# An antibody Fv against a polymer-forming cytoskeletal protein

A binding site built largely from β-strands poses a chemical problem: greasy side chains, charges and backbone groups lie close together, and a partner must cover the first without stranding the others away from water. Here the site belonged to a polymer-forming cytoskeletal protein from Planctomycetia, possibly a single domain of it, and the binder was an antibody Fv. All structures and outcomes below reflect a prediction model's reading of the interface, and none was measured in a laboratory.

Target sequence: MVLTCPRCYQRVRVEDVVVDQELYTPRIETCGRVVIRRRGRVVADTVRAAMGVEVLGKMEARSVAAPNVYIGPGAAWTGDCSAHRIVVETGANIFGGRFRIEPAEQAGGG

Starting Fv: VH: QVQLQQSGPELVRPGVSVKISCKGSGYTFIDNLMHWVKQSHAESLEWIGVISPRFGITNYNQKFKDKATMTVDISSSTAYLELARLTSEDSAIYYCARGNGFEFYFDYWGQGTLVTVSS VL: DIVMTQTPKFLLVSAGDKVTITCKASQSVDDFLTWYQQKPGQSPKLLIYYASNRHTGVPDRFTGSGYGTDFTFTISTVQAEDLAVYFCQQYLNTPYTFGGGTKVEIK

Predicted structure:
């Protein structure tokens, strides 16, 4: 289902994208989460998820953006990543990409 | 300069398998997608599938799932398409085509490999 | 599968004519659409990607436009060397389907 996202005003999916097998697409964009389960394998140009990205399987992307990114045990990752928080568990395999931790939105007192 | 050099023409009998090679040069093989395309006798192109060399992730057009097997050999920068149990309907020109980085359009194509299945 | 319906199937034109080819997708492919040219005896060559972007070295007479389901490819002043079959292809969702092709002949 594709609707106008109330946060970014783009025509994107509103529900989570859960990947249990292979997914080849130039763009994954959702107001929800992107979850790549153990058997999930993603090849994309861009991945944007407003609620976060969780990777237990394989992620190949040029660019991933989400507020929270979790890379679990046994996961394989390649791609640039921009997030407020990034968690990489013991046993995760990072094969490439630049990781940028962006500060939370400045709250006037910062 | 990017080049995709495919193996030569195949003339085979029905029921045999054939393995087509596609050697990429002039670019970093592991960082780029490889697609395979069938051009049958009519002016028609059919996408067979794609393989990413880094993790070996494949996606096949369901039409070809039981016919085609895609592999890569990173050390030789070569992609392979194996076609099983050939019939006359498999006679076609088969192309490899590159996706540049994570671009999913095909910026370079091999010269094509003619497969002829004779009765 | 996303069906790509390409029209017309055949054009016979004179040098200098404008050629217009359309491609309609059975569901939105956003701007993930390419146009390829295949001259006789050759492999396909990329002309247009992302619906409207010319690939390096492609002459200005080749243009593409469209978004969603309706796409147009134009040769503003066709030349003898443009004799070819032209294909559209969507690359948003697998399988990455092609249009049926348009054969352009120059009289």
């Amino acid at each position: 289902m594709v609707l106008t996202c109330p946060r970014c005003y783009q025509r994107v999916r509103v529900e989570d994208v859960v990947v249990d097998q292979e997914l080849y697409t130039p763009r994954i964009e959702t107001c929800g989460r992107v979850v790549i389960r153990r058997r999930g394998r993603v090849v994309a140009d861009t991945v944007r998820a407003a609620m976060g990205v969780e990777v237990l399987g394989k992620m190949e992307a040029r660019s991933v953006a989400a507020p929270n990114v979790y890379i679990g045990p046994g996961a394989a990752w390649t791609g640039d990543c921009s997030a407020h928080r990034i968690v990489v568990e013991t046993g995760a395999n990072i094969f490439g990409g630049r990781f940028r931790i962006e500060p939370a939105e400045q709250a006037g007192g910062g | 300069q990017v080049q995709l050099q495919q193996s030569g023409p195949e003339l085979v009998r029905p029921g045999v398998s054939v393995k087509i090679s596609c050697k990429g040069s002039g670019y970093t093989f592991i960082d780029n997608l490889m697609h395979w395309v069938k051009q049958s006798h009519a002016e028609s192109l059919e996408w067979i599938g794609v393989i990413s060399p880094r993790f070996g992730i494949t996606n096949y057009n369901q039409k070809f799932k039981d016919k085609a097997t895609m592999t890569v050999d990173i050390s030789s920068s070569t992609a392979y398409l194996e076609l099983a149990r050939l019939t006359s309907e498999d006679s076609a020109i088969y192309y490899c085509a590159r996706g540049n980085g994570f671009e999913f359009y095909f910026d370079y194509w091999g010269q094509g490999t003619l497969v002829t299945v004779s009765s | 599968d996303i069906v790509m319906t390409q029209t017309p199937k055949f054009l016979l034109v004179s040098a200098g004519d404008k050629v217009t080819i359309t491609c309609k997708a059975s569901q939105s492919v956003d701007d993930f659409l390419t146009w390829y040219q295949q001259k006789p005896g050759q492999s396909p060559k990329l002309l247009i990607y992302y619906a409207s972007n010319r690939h390096t070295g492609v002459p200005d007479r080749f243009t593409g436009s469209g978004y969603g389901t309706d796409f147009t490819f134009t040769i503003s002043t066709v030349q003898a060397e443009d004799l070819a079959v032209y294909f559209c292809q969507q690359y948003l969702n697998t399988p990455y389907t092609f249009g049926g092709g348009t054969k352009v002949e120059i009289k």

Heavy- and light-chain residues carry the prefixes H: and L:, and target residues carry none. Numbering is sequential along each chain and follows no antibody scheme. A script chose the replacements. Each mutant was built on, and compared with, the working design, meaning the highest-ranked sequence up to that point.

## The loops around Y24 and P26

The first mutant, H:I51→P + H:F55→D, was predicted to diminish binding sharply. In CDR-H2, H:I51 had only grazed Y24, but the H:F55 ring had lain against K58, E60, A76, T78 and F95. The mutant could not be placed reliably on the target. Aspartate may have cost that cover while bringing a negative charge near E60, and proline may have distorted the backbone.

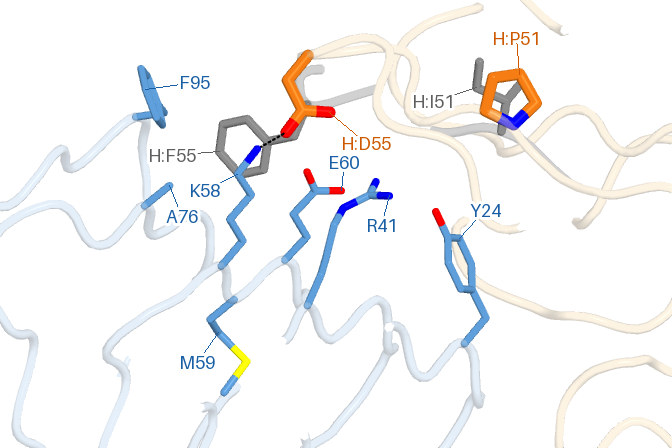
H:I51→P + H:F55→D near Y24, K58, E60 and F95, with old side chains gray, new ones orange and target residues blue. Only one of the repeated predictions is pictured each time, with dashes for its possible hydrogen bonds; the discussion ignores those that don't recur across predictions.

With H:F104→I + L:Y91→G, predicted affinity decreased steeply. H:F104 in CDR-H3 had spanned Y24, T25, P26, V43 and A44, while L:Y91 in CDR-L3 had merely brushed P26. No dependable complex emerged. Isoleucine probably could not match the broad ring, although glycine might also have left a gap between the loops.

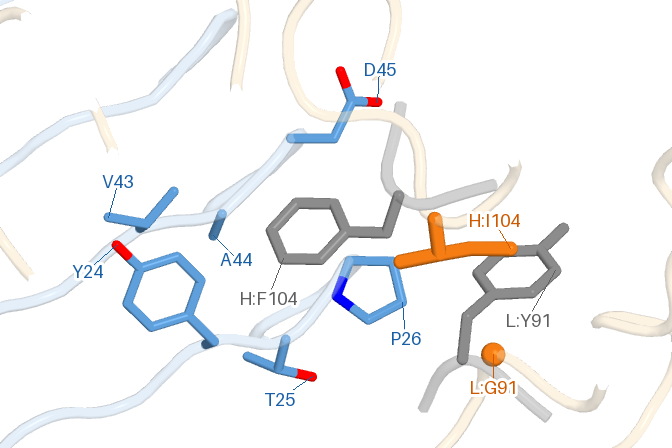
H:F104→I + L:Y91→G beside Y24, P26, V43 and A44.

L:Y96→E alone was expected to hurt badly. This CDR-L3 tyrosine had hydrogen-bonded to the backbone of Y24, and without it the binding arrangement became uncertain. A shorter, charged side chain that cannot donate a hydrogen bond was plausibly a poor substitute.

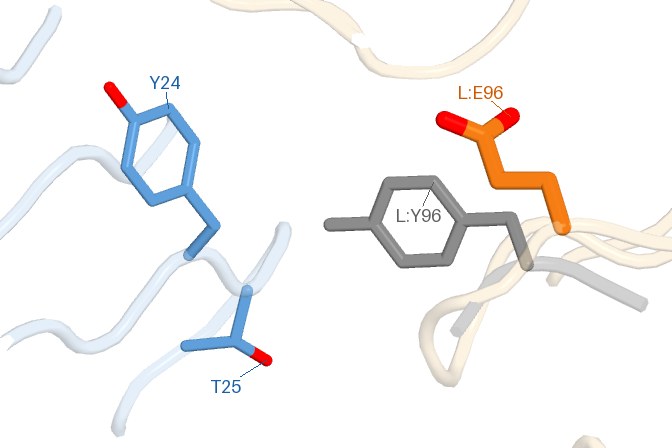
L:Y96→E beside Y24 and T25.

L:L92→G was expected to reduce affinity greatly. The leucine, also in CDR-L3, had rested against P26 and made a backbone hydrogen bond with T25. The model found no convincing fit for the mutant, perhaps because glycine both uncovered the proline and loosened the loop.

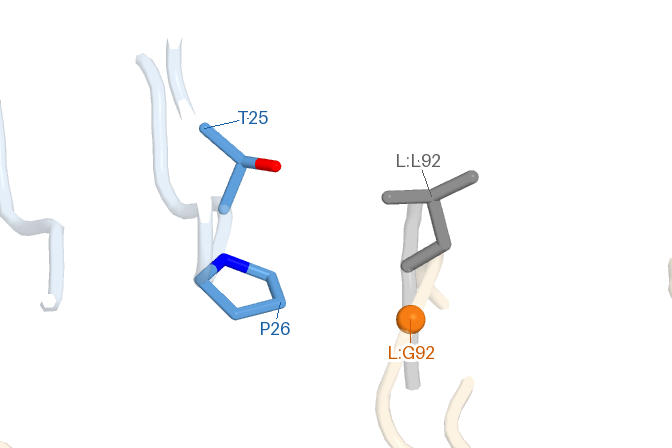
L:L92→G beside T25 and P26.

## CDR-H2 and the light-chain contacts

Predicted affinity decreased for H:I57→V + L:Y91→W. Valine kept the backbone hydrogen bond to Y24 and the contacts with Y24 and R41, but no longer reached V43, K58 or E60 as isoleucine had. Tryptophan met P26 more fully than tyrosine, yet the bond between L:L92 and T25 disappeared. Either loss could have outweighed the gain.

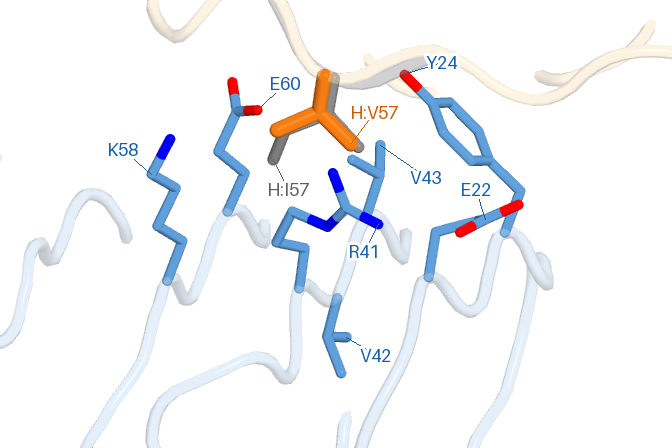
H:I57→V among Y24, R41, V43, K58 and E60.

H:R54→Q + L:L92→W was predicted to diminish binding severely. The arginine had leaned on T78, and the mutant gave no trustworthy structure to compare. Tryptophan may have been too bulky for the leucine's place beside P26, but its effect could not be separated from that of glutamine.

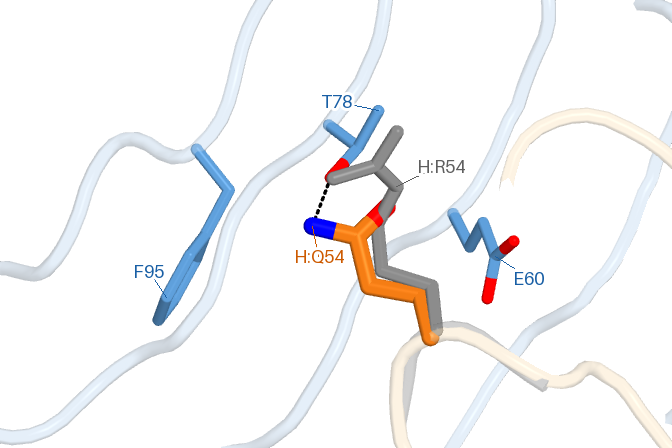
H:R54→Q near E60, T78 and F95.

A large decrease in predicted affinity followed H:F55→W + L:F32→E. L:F32 in CDR-L1 had covered P26 and R27. Glutamate could in principle have paired with that arginine, but no consistent complex formed in the model. The lost ring over P26, or crowding by tryptophan in the space H:F55 had filled, might explain this.

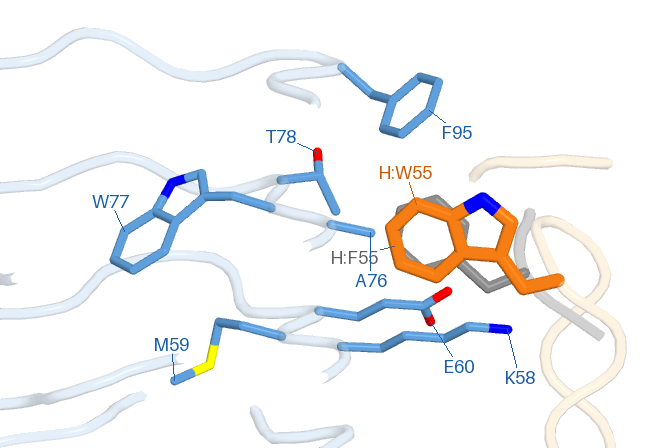
H:F55→W among K58, E60, A76, T78 and F95.

H:S52→F was expected to hurt considerably. Serine had made a backbone hydrogen bond with Y24 and a hydrogen bond to E60, whereas the mutant's placement was unresolved. Phenylalanine has no hydroxyl to offer the carboxylate, and it probably needed more room than this position allowed.

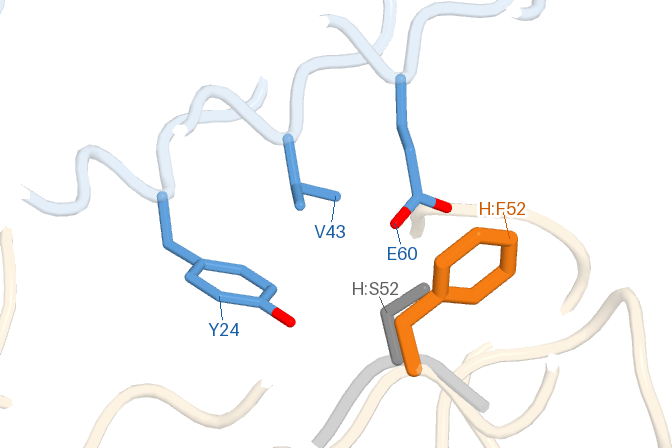
H:S52→F near Y24, V43 and E60, with the mutant laid onto the earlier design's pose.

H:V50→L + L:F32→V was expected to reduce affinity. The larger leucine lost the contact that H:V50 had made with Y24, and the new light-chain valine kept P26 but released R27. L:D31 gained a salt bridge to R27, L:Y50 settled against it, and H:E103 met D45. However, H:L33 and H:S52 lost their links to Y24, and H:R54 left T78. The Fv appeared to have shifted, and its new contacts did not compensate.

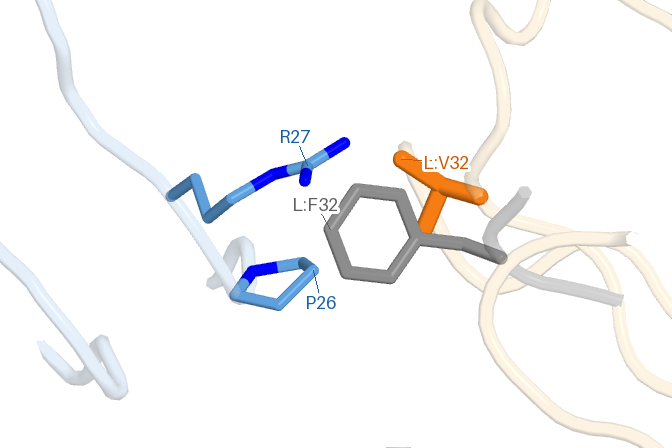
L:F32→V beside P26 and R27.

H:I57→W + L:Y96→V was predicted to diminish binding drastically. Both original residues had hydrogen-bonded to Y24, and the mutant found no well-defined position. Tryptophan may have overfilled the isoleucine's niche, while valine, like glutamate earlier, could not supply the tyrosine's hydroxyl.

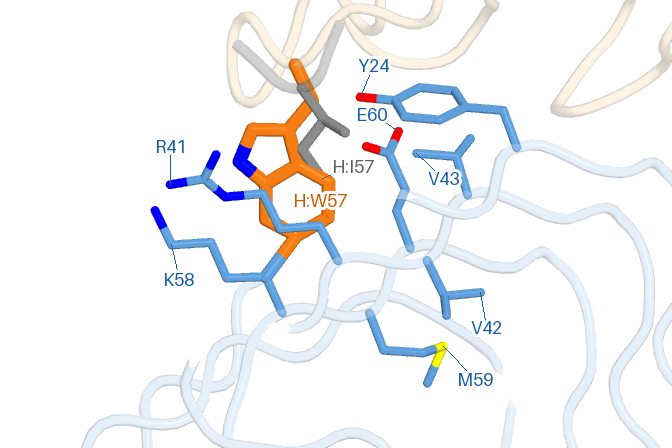
H:I57→W among Y24, R41, V43, K58 and E60.

## The surface around D45 and E60

H:F102→R was predicted to boost binding. This CDR-H3 phenylalanine had lain across V43, A44, D45, E60, A61 and R62. Arginine covered less, touching D45, E60 and A61, but formed a salt bridge with E60. On this acidic patch, a complementary charge was apparently worth more than the ring's wider contact. The mutant became the working design.

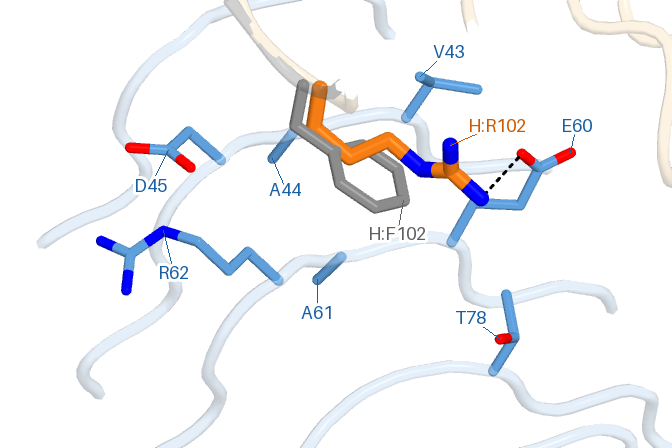
H:F102→R near D45, E60, A61 and R62.

H:E103→D + H:F106→L left predicted affinity essentially unchanged. Aspartate, like glutamate, held a negative charge close to D45, so any repulsion presumably persisted. Neither residue at H:106 engaged the target consistently. The pair was not retained.

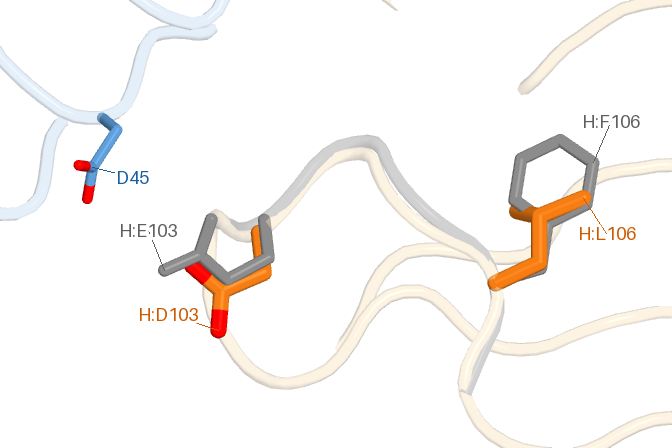
H:E103→D + H:F106→L, shown with D45.

H:S52→K + L:L92→T was expected to reduce affinity markedly. Lysine kept the backbone bond to Y24, touched V43 and formed a salt bridge with E60. Threonine kept the bond to T25 but lost P26, which L:Y91 now contacted. Meanwhile H:L33 left V43, and H:R102 traded close contact with D45 and E60 for R62. The added salt bridge thus seemed to come at the expense of its neighbors.

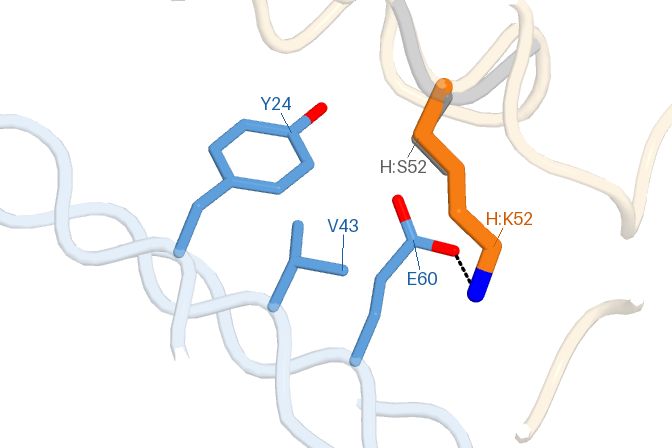
H:S52→K beside Y24, V43 and E60.

## CDR-H2 from E22 to F95

Predicted affinity increased with H:R54→Y + H:N59→G. Where arginine had touched only T78, tyrosine also lay against F95 and hydrogen-bonded to its backbone. Glycine gave up asparagine's hydrogen bond to E22 and only skimmed E22 and Y24, and H:R102 slipped off D45. The tyrosine's mix of aromatic and polar contact was the likelier source of the gain, although neither replacement was tested alone. Both entered the working design.

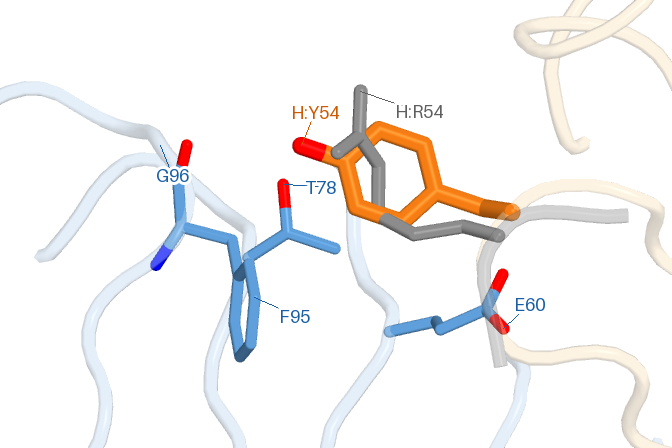
H:R54→Y near E60, T78, F95 and G96.

H:S52→K, now on its own, was expected to hurt. Lysine again bridged to E60, but H:F55 lost a backbone hydrogen bond to that residue, H:L33 lost Y24, and H:R102 moved from close contact with E60 toward R62. Together with the phenylalanine result, this suggested that H:52 needed a small side chain, even when a longer one offered the complementary charge.

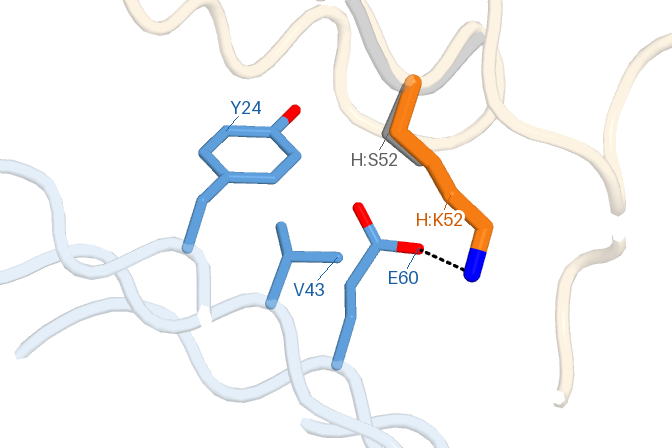
H:S52→K on the updated design, beside Y24, V43 and E60.

H:V50→T was predicted to diminish binding. Threonine still touched Y24, but H:R102 lost its snug contact with E60 and A61. Exchanging a methyl for a hydroxyl may have been unfavorable beside the aromatic ring, though the contacts did not explain the effect on CDR-H3.

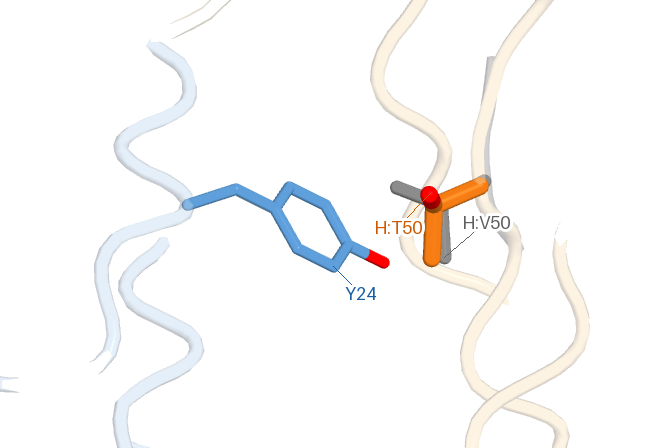
H:V50→T beside Y24.

## CDR-H3 and its neighbors

With H:R102→N, predicted affinity decreased dramatically. Arginine had been touching A44, E60 and A61 while holding its salt bridge, and the mutant could not be positioned with any certainty. Short, neutral asparagine presumably offered neither arginine's charge nor the broad surface of the original phenylalanine.

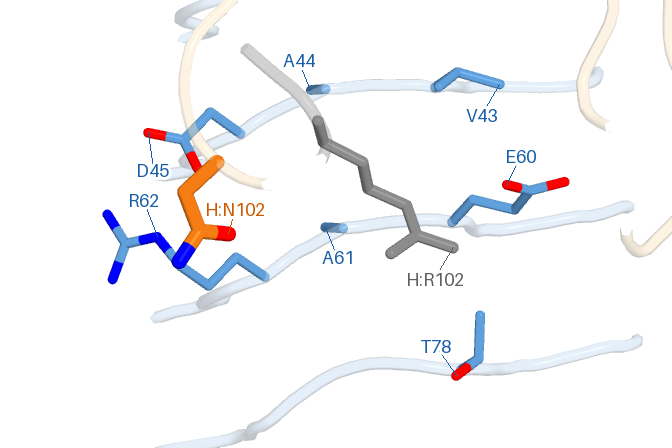
H:R102→N near A44, E60 and A61, with the mutant laid onto the earlier design's pose.

H:I51→V + H:E103→H was expected to enhance affinity. Valine, like isoleucine, only grazed Y24. Histidine removed the negative charge beside D45 and hydrogen-bonded to it instead. That probably accounted for the gain, since keeping an acid there had made little difference, but histidine was not tested alone. Both replacements were kept.

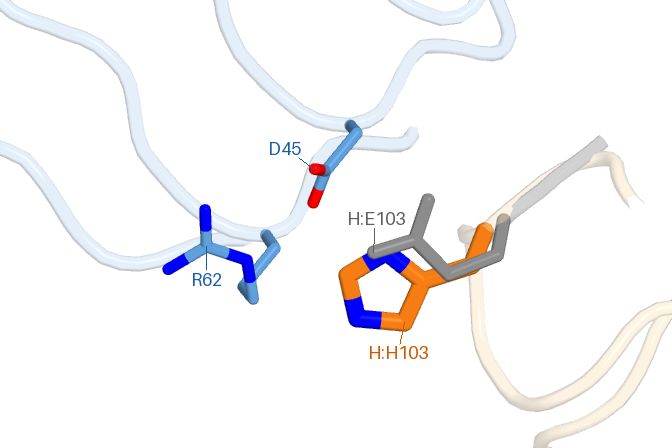
H:E103→H beside D45 and R62.

## The complete interface

The best design carried H:I51→V + H:R54→Y + H:N59→G + H:F102→R + H:E103→H, with the light chain unchanged. Its interface was modelled with confidence, and its predicted binding was far stronger than that of the starting Fv.

Final Fv: VH: QVQLQQSGPELVRPGVSVKISCKGSGYTFIDNLMHWVKQSHAESLEWIGVVSPYFGITGYNQKFKDKATMTVDISSSTAYLELARLTSEDSAIYYCARGNGRHFYFDYWGQGTLVTVSS VL: DIVMTQTPKFLLVSAGDKVTITCKASQSVDDFLTWYQQKPGQSPKLLIYYASNRHTGVPDRFTGSGYGTDFTFTISTVQAEDLAVYFCQQYLNTPYTFGGGTKVEIK

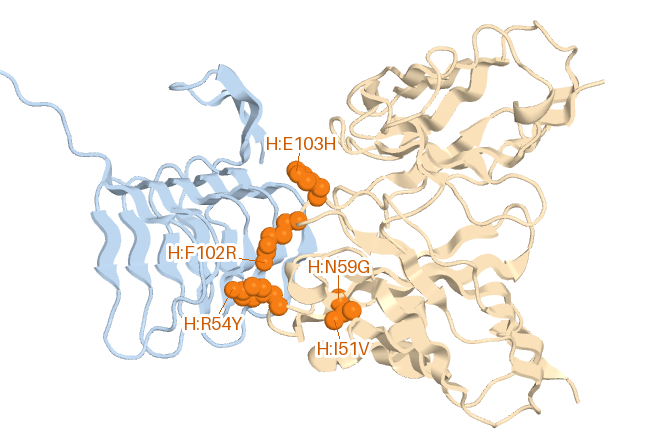
The final complex, with the target pale blue, the binder pale orange and side chains that differ from the start as orange spheres.

## What the target wanted from a binder

The predictions favored a close-fitting, largely nonpolar cradle around Y24, T25 and P26. It was built from H:L33, valine at H:50, isoleucine at H:57, leucine at L:92 and phenylalanines at H:104 and L:32. Hydrogen bonds from H:S52, H:I57, L:L92 and L:Y96 secured it, and L:D30 paired with R27. Toward T78 and F95, the preferred side chains were aromatic: phenylalanine at H:55 and tyrosine at H:54.

At the acidic patch, the predictions favored arginine at H:102 and a small serine at H:52 for E60, with a hydrogen-bonding partner such as histidine at H:103 for D45. They disfavored long or bulky residues at H:52, a short neutral one at H:102, a polar one at H:50, glycine at L:92 and glutamate at L:96. Paired replacements gave weaker evidence against an acid at H:103 and against tryptophan at H:55, H:57 or L:92. Overall, the modelled gains came from matching the chemistry at the edges of the site while leaving the fit around Y24 largely intact.